Mutating a minibinder against a Haemophilus YbjN domain-containing protein

Our target was a YbjN domain-containing protein from Haemophilus: MEGEFMSNFFNSLFSDKGEIKGIDNQYSVSEIVDILKEEGYSINVIQDNFLVFRLQGTNVVVVPHDGGDIQFFIMYDDDENRFSLRKVNKINIDYRLGKFYLTDDDKLGIELLLRNDGNGVTKSQIIQGLSDISLLNGLAKKEFW

We started from this 63-residue minibinder: LTRQQDMDRDIRDTETAIAILEEALATGDFSDFPFLDEDVFKTLLKILKKVLRGQRAEKAARS

Modelled complex:
Amino acid sequence: MEGEFMSNFFNSLFSDKGEIKGIDNQYSVSEIVDILKEEGYSINVIQDNFLVFRLQGTNVVVVPHDGGDIQFFIMYDDDENRFSLRKVNKINIDYRLGKFYLTDDDKLGIELLLRNDGNGVTKSQIIQGLSDISLLNGLAKKEFW
Amino acid sequence: LTRQQDMDRDIRDTETAIAILEEALATGDFSDFPFLDEDVFKTLLKILKKVLRGQRAEKAARS
Repeated sequence: MEGEFMSNFFNSLFSDKGEIKGIDNQYSVSEIVDILKEEGYSINVIQDNFLVFRLQGTNVVVVPHDGGDIQFFIMYDDDENRFSLRKVNKINIDYRLGKFYLTDDDKLGIELLLRNDGNGVTKSQIIQGLSDISLLNGLAKKEFW
Repeated sequence: LTRQQDMDRDIRDTETAIAILEEALATGDFSDFPFLDEDVFKTLLKILKKVLRGQRAEKAARS
């Protein structure tokens, strides 16, 4: 009884370190939602597989893939004919983070990929991904607005 | 699970989500998604179609 209580107490203390979230280190959709909520976001879940939240007045879509990769997406309509392939190419040359593109109907896309290298995408990498997609959104605003 | 099974499941999940969003837009019935307005639905649908295109392209490239 006392030994089991002390073991459970130590496990509770060390679970807060978060350095190992299981051998596979793959977060479920529910766990990703919990991380985003801890960072202060209001999350909507579509079909248990796709997450949508508001960031800086825009919608971000998060796609957790089977196999453990995680993608972030932002997309803008071109109401003012402001987007150009030259400017998109310049951003992609100048910044090594993320991917910018125009769709066939001239929407601006912004993507960020967190790759599972076999060790899993960690909570720290997801939080950095939020910072990075926020940075990329700011760069798009600066370049095209 | 195998890489092929993972890719097939991803594709199937994306296709299912697209079909559900397309039906909601076609009927005007958003009652299952009270947090999303129609503009968000259209944007989300475009993003998911881009996701599906990438999933299919990767599967084809690895075949």

The site lay mostly on the target's strands. Target I46, F50, V52, V61, V63, F73 and M75 offered a hydrophobic surface, while N44, N59, H65 and the loop residue D66 offered polar partners. The binder met them with two helices and the intervening loop. Every structure and binding outcome here came from computational prediction, not measurement. Each step mutated the incumbent, the best design so far.

1. We began with A17→G + I47→K. A17 had rested against target Q47 and F50, and I47 against target V61, F73 and M75. The variant was predicted to lose much of its affinity, and the start remained the incumbent. No reliable pose emerged. Burying a charge was a plausible cost, though glycine might also have loosened the first helix.

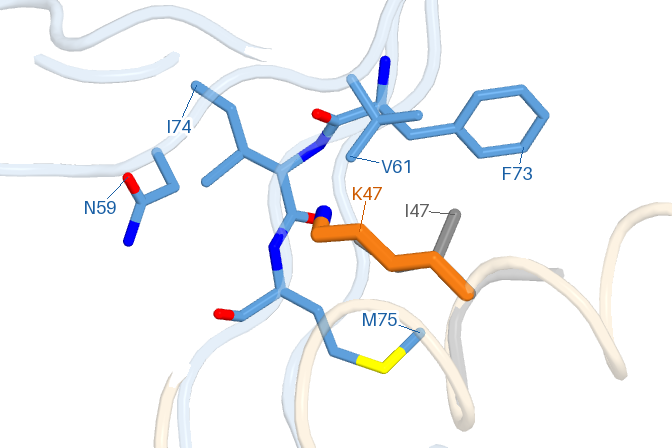
I47→K is overlaid on the earlier pose, with the old side chain gray, the new one orange, and target residues including V61, F73 and M75 blue. Throughout, dashed lines are the polar contacts of just the one model drawn; the text counts only contacts that most of the models share.

2. Next came D6→E + A17→D, where D6 had touched target D66, and A17 target Q47 and F50. Predicted recognition continued essentially unaltered, so neither mutation was kept. In a shifted pose, E6 grazed target D66 and G67, and D17 still met target F50. The shift may have accommodated the new charge.

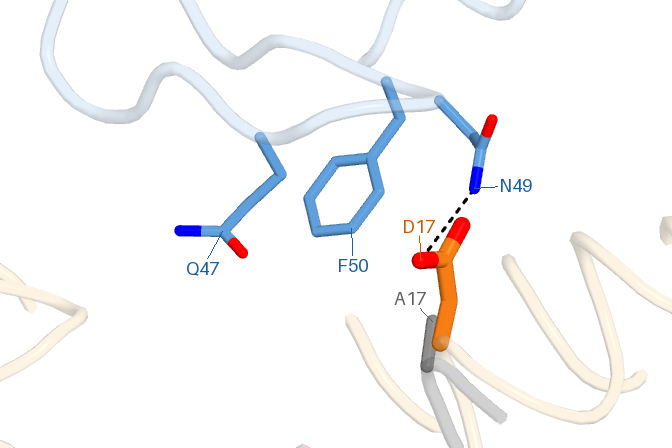
A17→D is shown with target Q47, N49 and F50.

3. In L36→S + Q55→N, the old residues had only brushed target I46 and H65, respectively. Computed affinity came out about level, and the incumbent stayed. S36 had no stable partner and N55 still skimmed target H65, suggesting that neither position contributed much in this design.

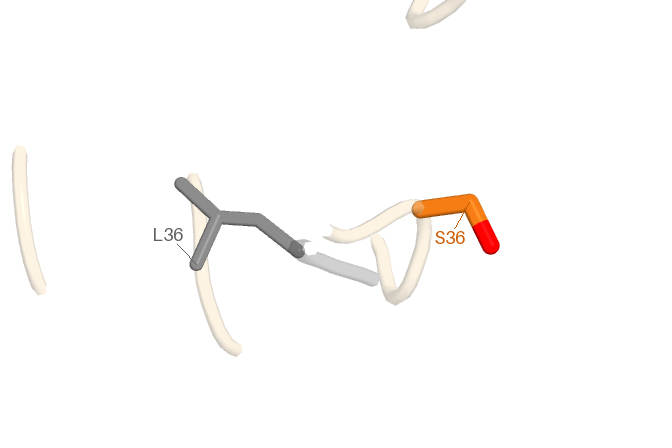
L36→S is shown with the old binder overlaid on the new pose and no target residue near enough to draw.

4. V40→T + K46→A changed the second helix. V40 had touched target N59, while K46 had formed a salt bridge with target D105 and lain against target K107. So mutated, the binder was predicted to bind far more strongly, and it became the incumbent. T40 hydrogen-bonded to target N59, and A46 gave up the bridge but still touched target K107. Giving an amide a hydroxyl partner could have helped, as could removing one of two neighboring positive charges.

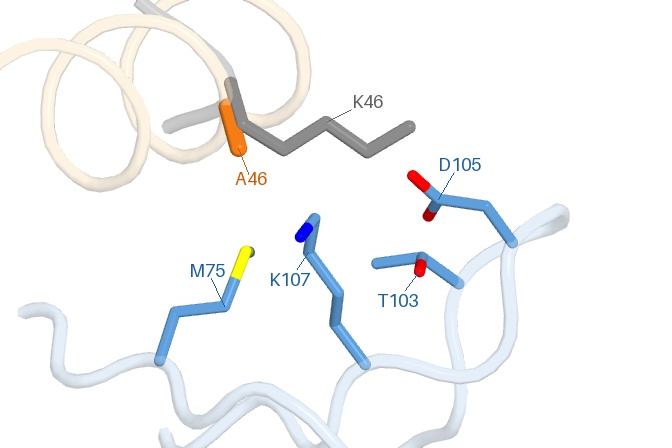
K46→A is shown with target M75, T103, D105 and K107.

5. Before F35→G + R53→K, the loop's F35 had leaned on target N44 and I46, and R53 had paired with target D104. The variant was expected to keep roughly the incumbent's affinity and was set aside. G35 lost steady contact and K53 scarcely reached target D104, but binder L36 now met target N44, perhaps compensating.

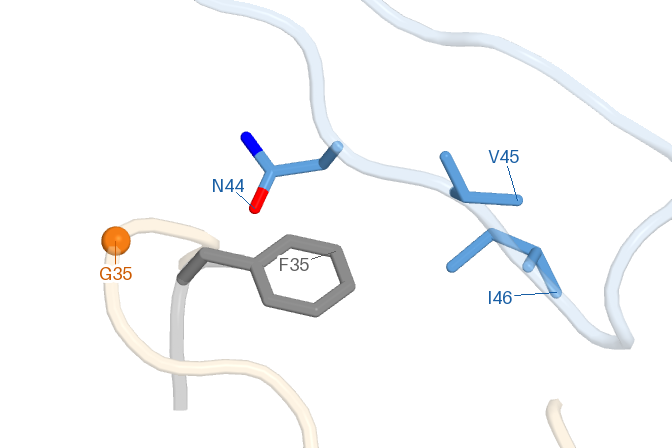
F35→G is shown with target N44, V45 and I46.

6. L36→W + L48→Y replaced leucines that had grazed target I46 and pressed against target F50, respectively. Predicted recognition deteriorated, and the incumbent stood. The pose moved: W36 met target V45, Q47 and F50, while Y48 touched target F10 and L13 and hydrogen-bonded to the former's backbone. The larger rings may not have fitted the original arrangement.

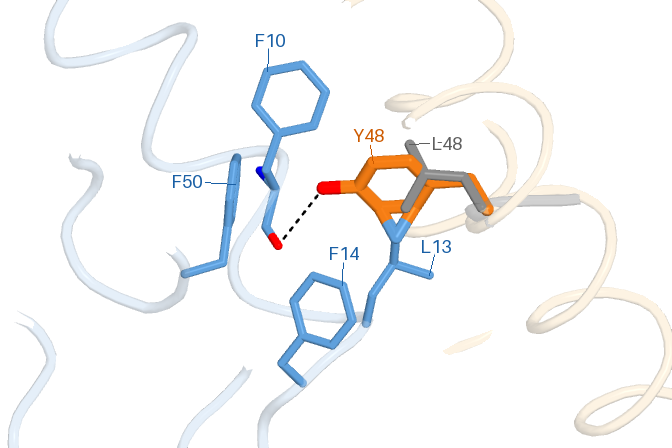
L48→Y is shown with target F10, L13, F14 and F50, the old binder overlaid on the new pose.

7. Then came D10→V + L36→F. D10 had hydrogen-bonded to target H65 and the backbone of target D66, and L36 had brushed target I46. Computed affinity fell sharply, and both mutations were dropped. F36 reached target N44 and V52, V10 merely touched target D66, and binder R9 lost its salt bridge there. Valine's inability to form side-chain hydrogen bonds was a likely cost, though not separable from the loop change.

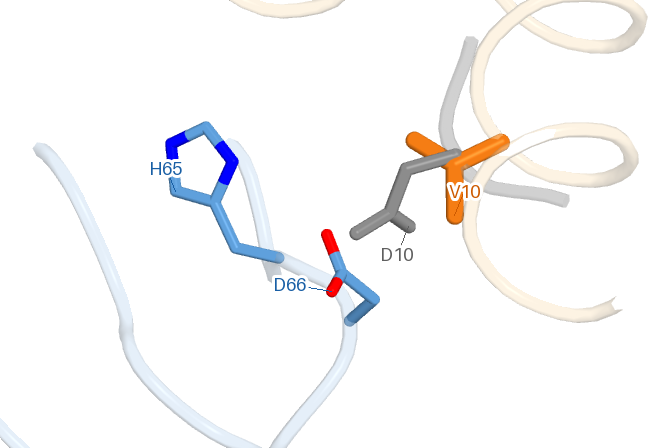
D10→V is shown with target H65 and D66.

8. I47→L + R53→K altered the isoleucine on target V61, F73 and M75 and the arginine bridging to target D104. The binder was predicted to bind about as strongly, leaving the incumbent in place. L47 kept the same partners, while K53 lost the bridge. Apparently a similar aliphatic side chain sufficed, and the bridge was dispensable.

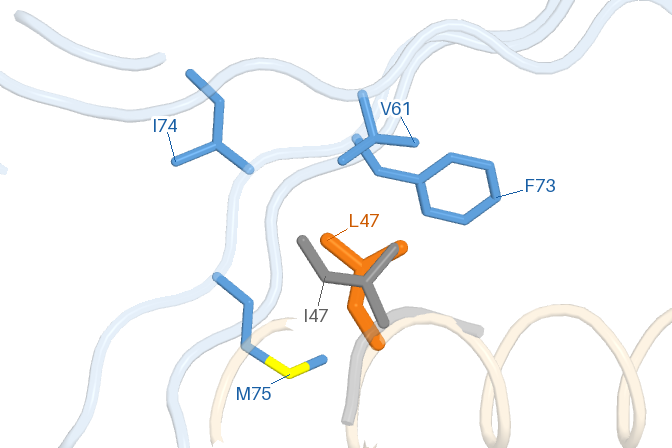
I47→L is shown with target V61, F73, I74 and M75.

9. D6→H came alone. The aspartate had lain against target D66 and G67, placing two acids together. This variant was predicted to gain affinity and became the incumbent. H6 kept both contacts and hydrogen-bonded to target D66, which binder D10 and D13 no longer crowded with their charges. The gain probably came from exchanging repulsion for a hydrogen bond.

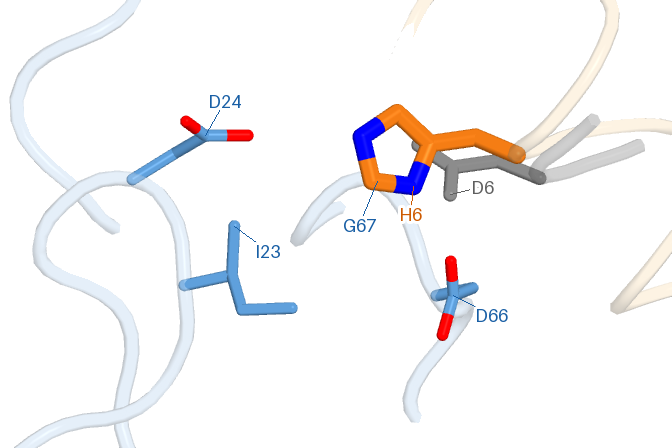
D6→H is shown with target I23, D24, D66 and G67.

10. In D13→K + L44→V, D13 had lightly touched target N49 and F50, and L44 had covered target I46, V52 and V61. Modelled recognition improved, and both mutations were carried forward. K13 formed a salt bridge with target D66, while V44 retained only target V52. The charge pairing seemed the likelier cause, though neither mutation was tested alone.

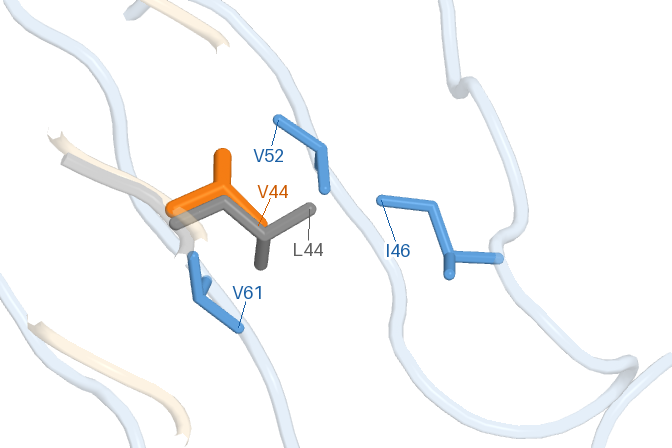
L44→V is shown with target I46, V52 and V61.

11. L1→S + T14→K followed. L1 had scarcely reached target D66, whereas T14 had sat on target F50. Predicted affinity dropped steeply, and the incumbent held. S1 made no lasting contact, K14 hydrogen-bonded to target H65, and the pose shifted, taking binder A17 off target Q47 and F50. A long, charged side chain probably suited this close-packed spot poorly.

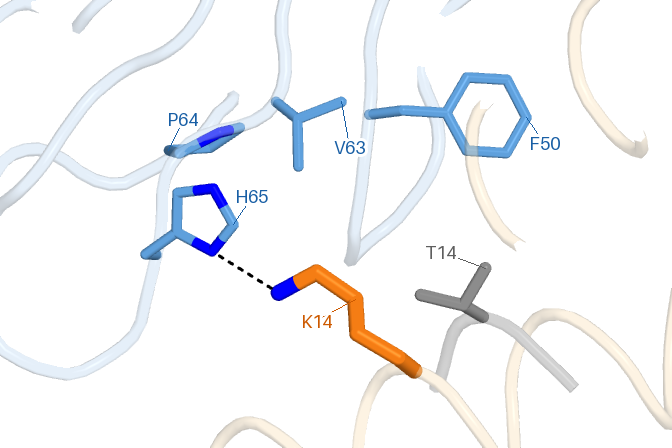
T14→K is shown with target F50, V63, P64 and H65.

12. With F35→G + F41→L, we returned to the ring on target N44 and I46; F41 had had no steady target partner. The binder was predicted to bind more strongly and became the incumbent. G35 and L41 only grazed target N44 and I46, respectively, but binder L36 settled against both, and the backbone of binder P34 hydrogen-bonded to target N44. The loop seemed to have reseated. Since F35→G brought no gain in step 5, its partner mutation or the intervening changes probably mattered.

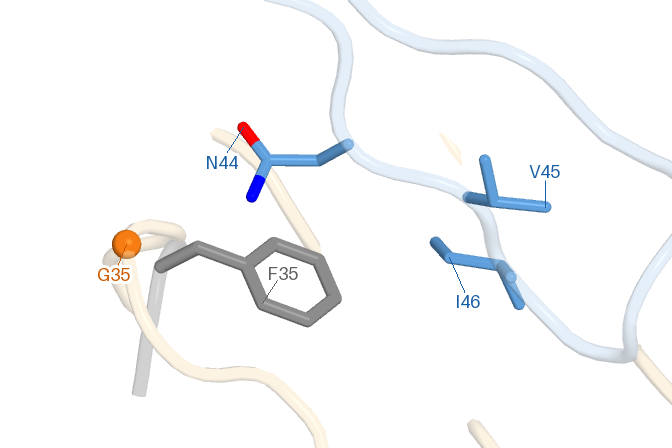
F35→G is shown beside target N44, V45 and I46.

13. L1→M + T43→Q changed residues in slight contact with target D66 and M75, respectively. The variant was expected to retain about the same affinity and was not adopted. M1 stayed marginal, while Q43 hydrogen-bonded to target T58, N59 and the M75 backbone. Those bonds may only have repaid the cost of displacing water.

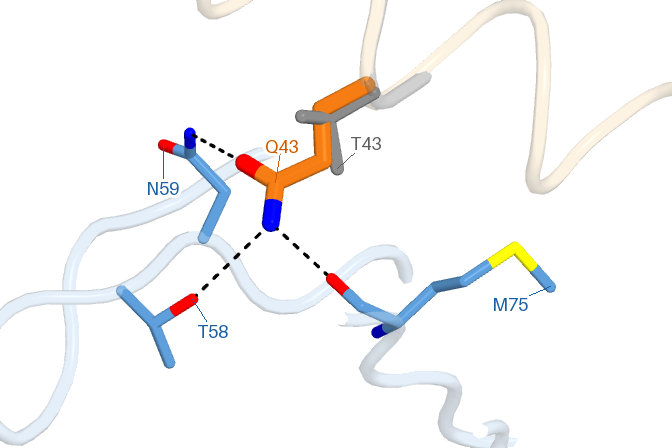
T43→Q is shown with target T58, N59 and M75.

14. Before D10→F + I47→F, D10 had bonded to the backbone of target D66, and I47 had nestled among target V61, F73, I74 and M75. Predicted recognition deteriorated severely, and the pair was discarded. F47 kept those partners, and binder F10 touched target V63, H65 and D66 without the bond. Hydrogen bonds from binder H6 and P34 also vanished, so either ring might have strained the fit.

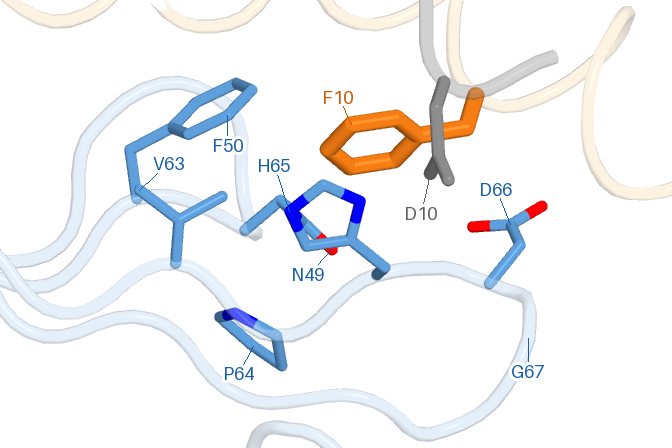
D10→F is shown with target residues including F50, V63, H65 and D66.

15. T16→S trimmed a residue that had just brushed target Q47. Computed affinity was essentially flat, and the incumbent remained. S16 made the same faint contact, so threonine's methyl group apparently added little.

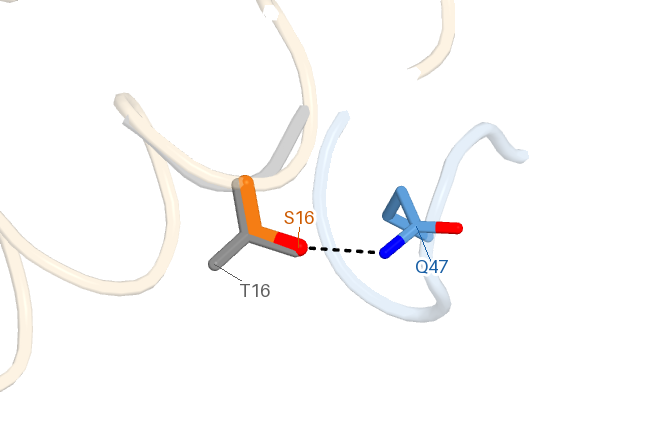
T16→S is shown with target Q47.

16. In F33→Y + Q55→V, F33 had rested on target I46, and Q55 on target H65. The binder was modelled as binding about as strongly, and neither mutation was retained. Y33 preserved the ring contact, while V55 only skimmed target H65, suggesting some tolerance at both positions.

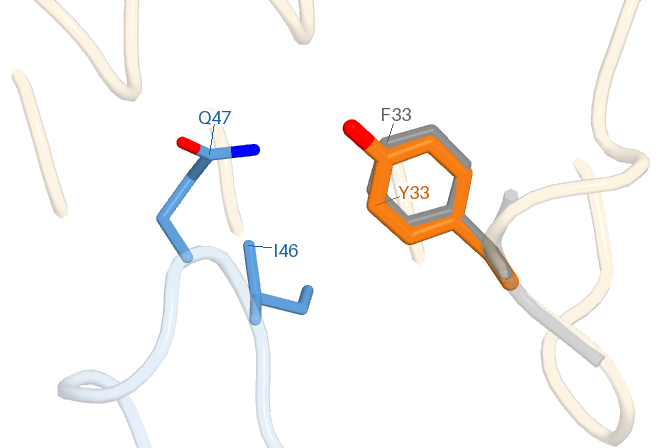
F33→Y is shown with target I46 and Q47.

17. V44→L + I47→S changed the valine on target I46 and V52 and the isoleucine on target V61, F73, I74 and M75. The variant was predicted to lose a great deal of affinity and was rejected. L44 added target V61, but S47 kept only that residue. Since leucine had served at position 44 earlier, the likelier cause was a small polar serine leaving hydrophobic surface uncovered.

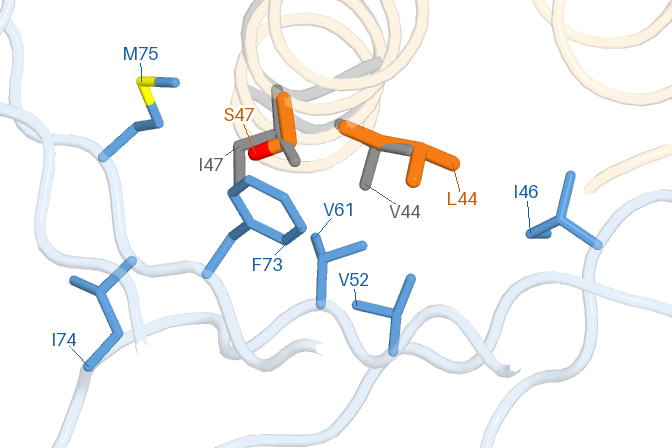
V44→L + I47→S is shown with target I46, V52, V61, F73, I74 and M75.

The best design was the incumbent from step 12, predicted to bind far better than the start. It carried D6→H + D13→K + F35→G + V40→T + F41→L + L44→V + K46→A.

Its sequence was: LTRQQHMDRDIRKTETAIAILEEALATGDFSDFPGLDEDTLKTVLAILKKVLRGQRAEKAARS

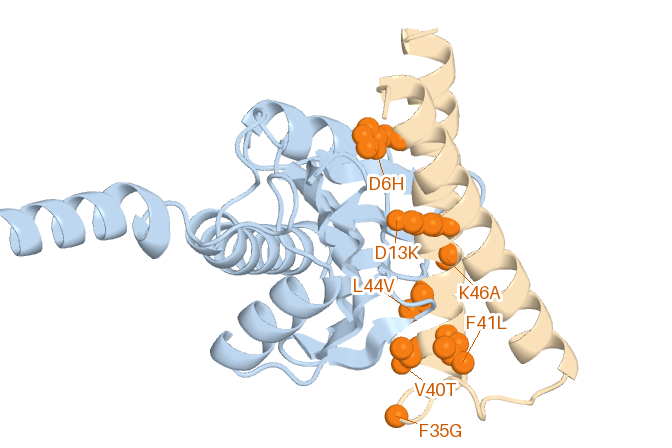
The whole final complex shows the target in pale blue, the binder in pale orange, and side chains differing from the start as orange spheres.

So what did this target want? On the hydrophobic strands, the predictions favored isoleucine or leucine at binder position 47, supported by nonpolar V44, L48 and V51, with compact T14 and A17 against target F50. Around target D66, they favored hydrogen-bonding or positive side chains, namely binder H6, R9 and K13, while retaining D10 and its bond to the target backbone. They also favored two pairs of binder residues: polar T40 with small A46, and G35 with L41, alongside a loop lying against target N44 and I46.

The predictions disfavored variants with a charged, small polar or aromatic residue at binder position 47, a hydrophobic one at 10, lysine at 14, or aromatic rings at 36 and 48. Each of those came with a second mutation, so the individual warnings remained inferences.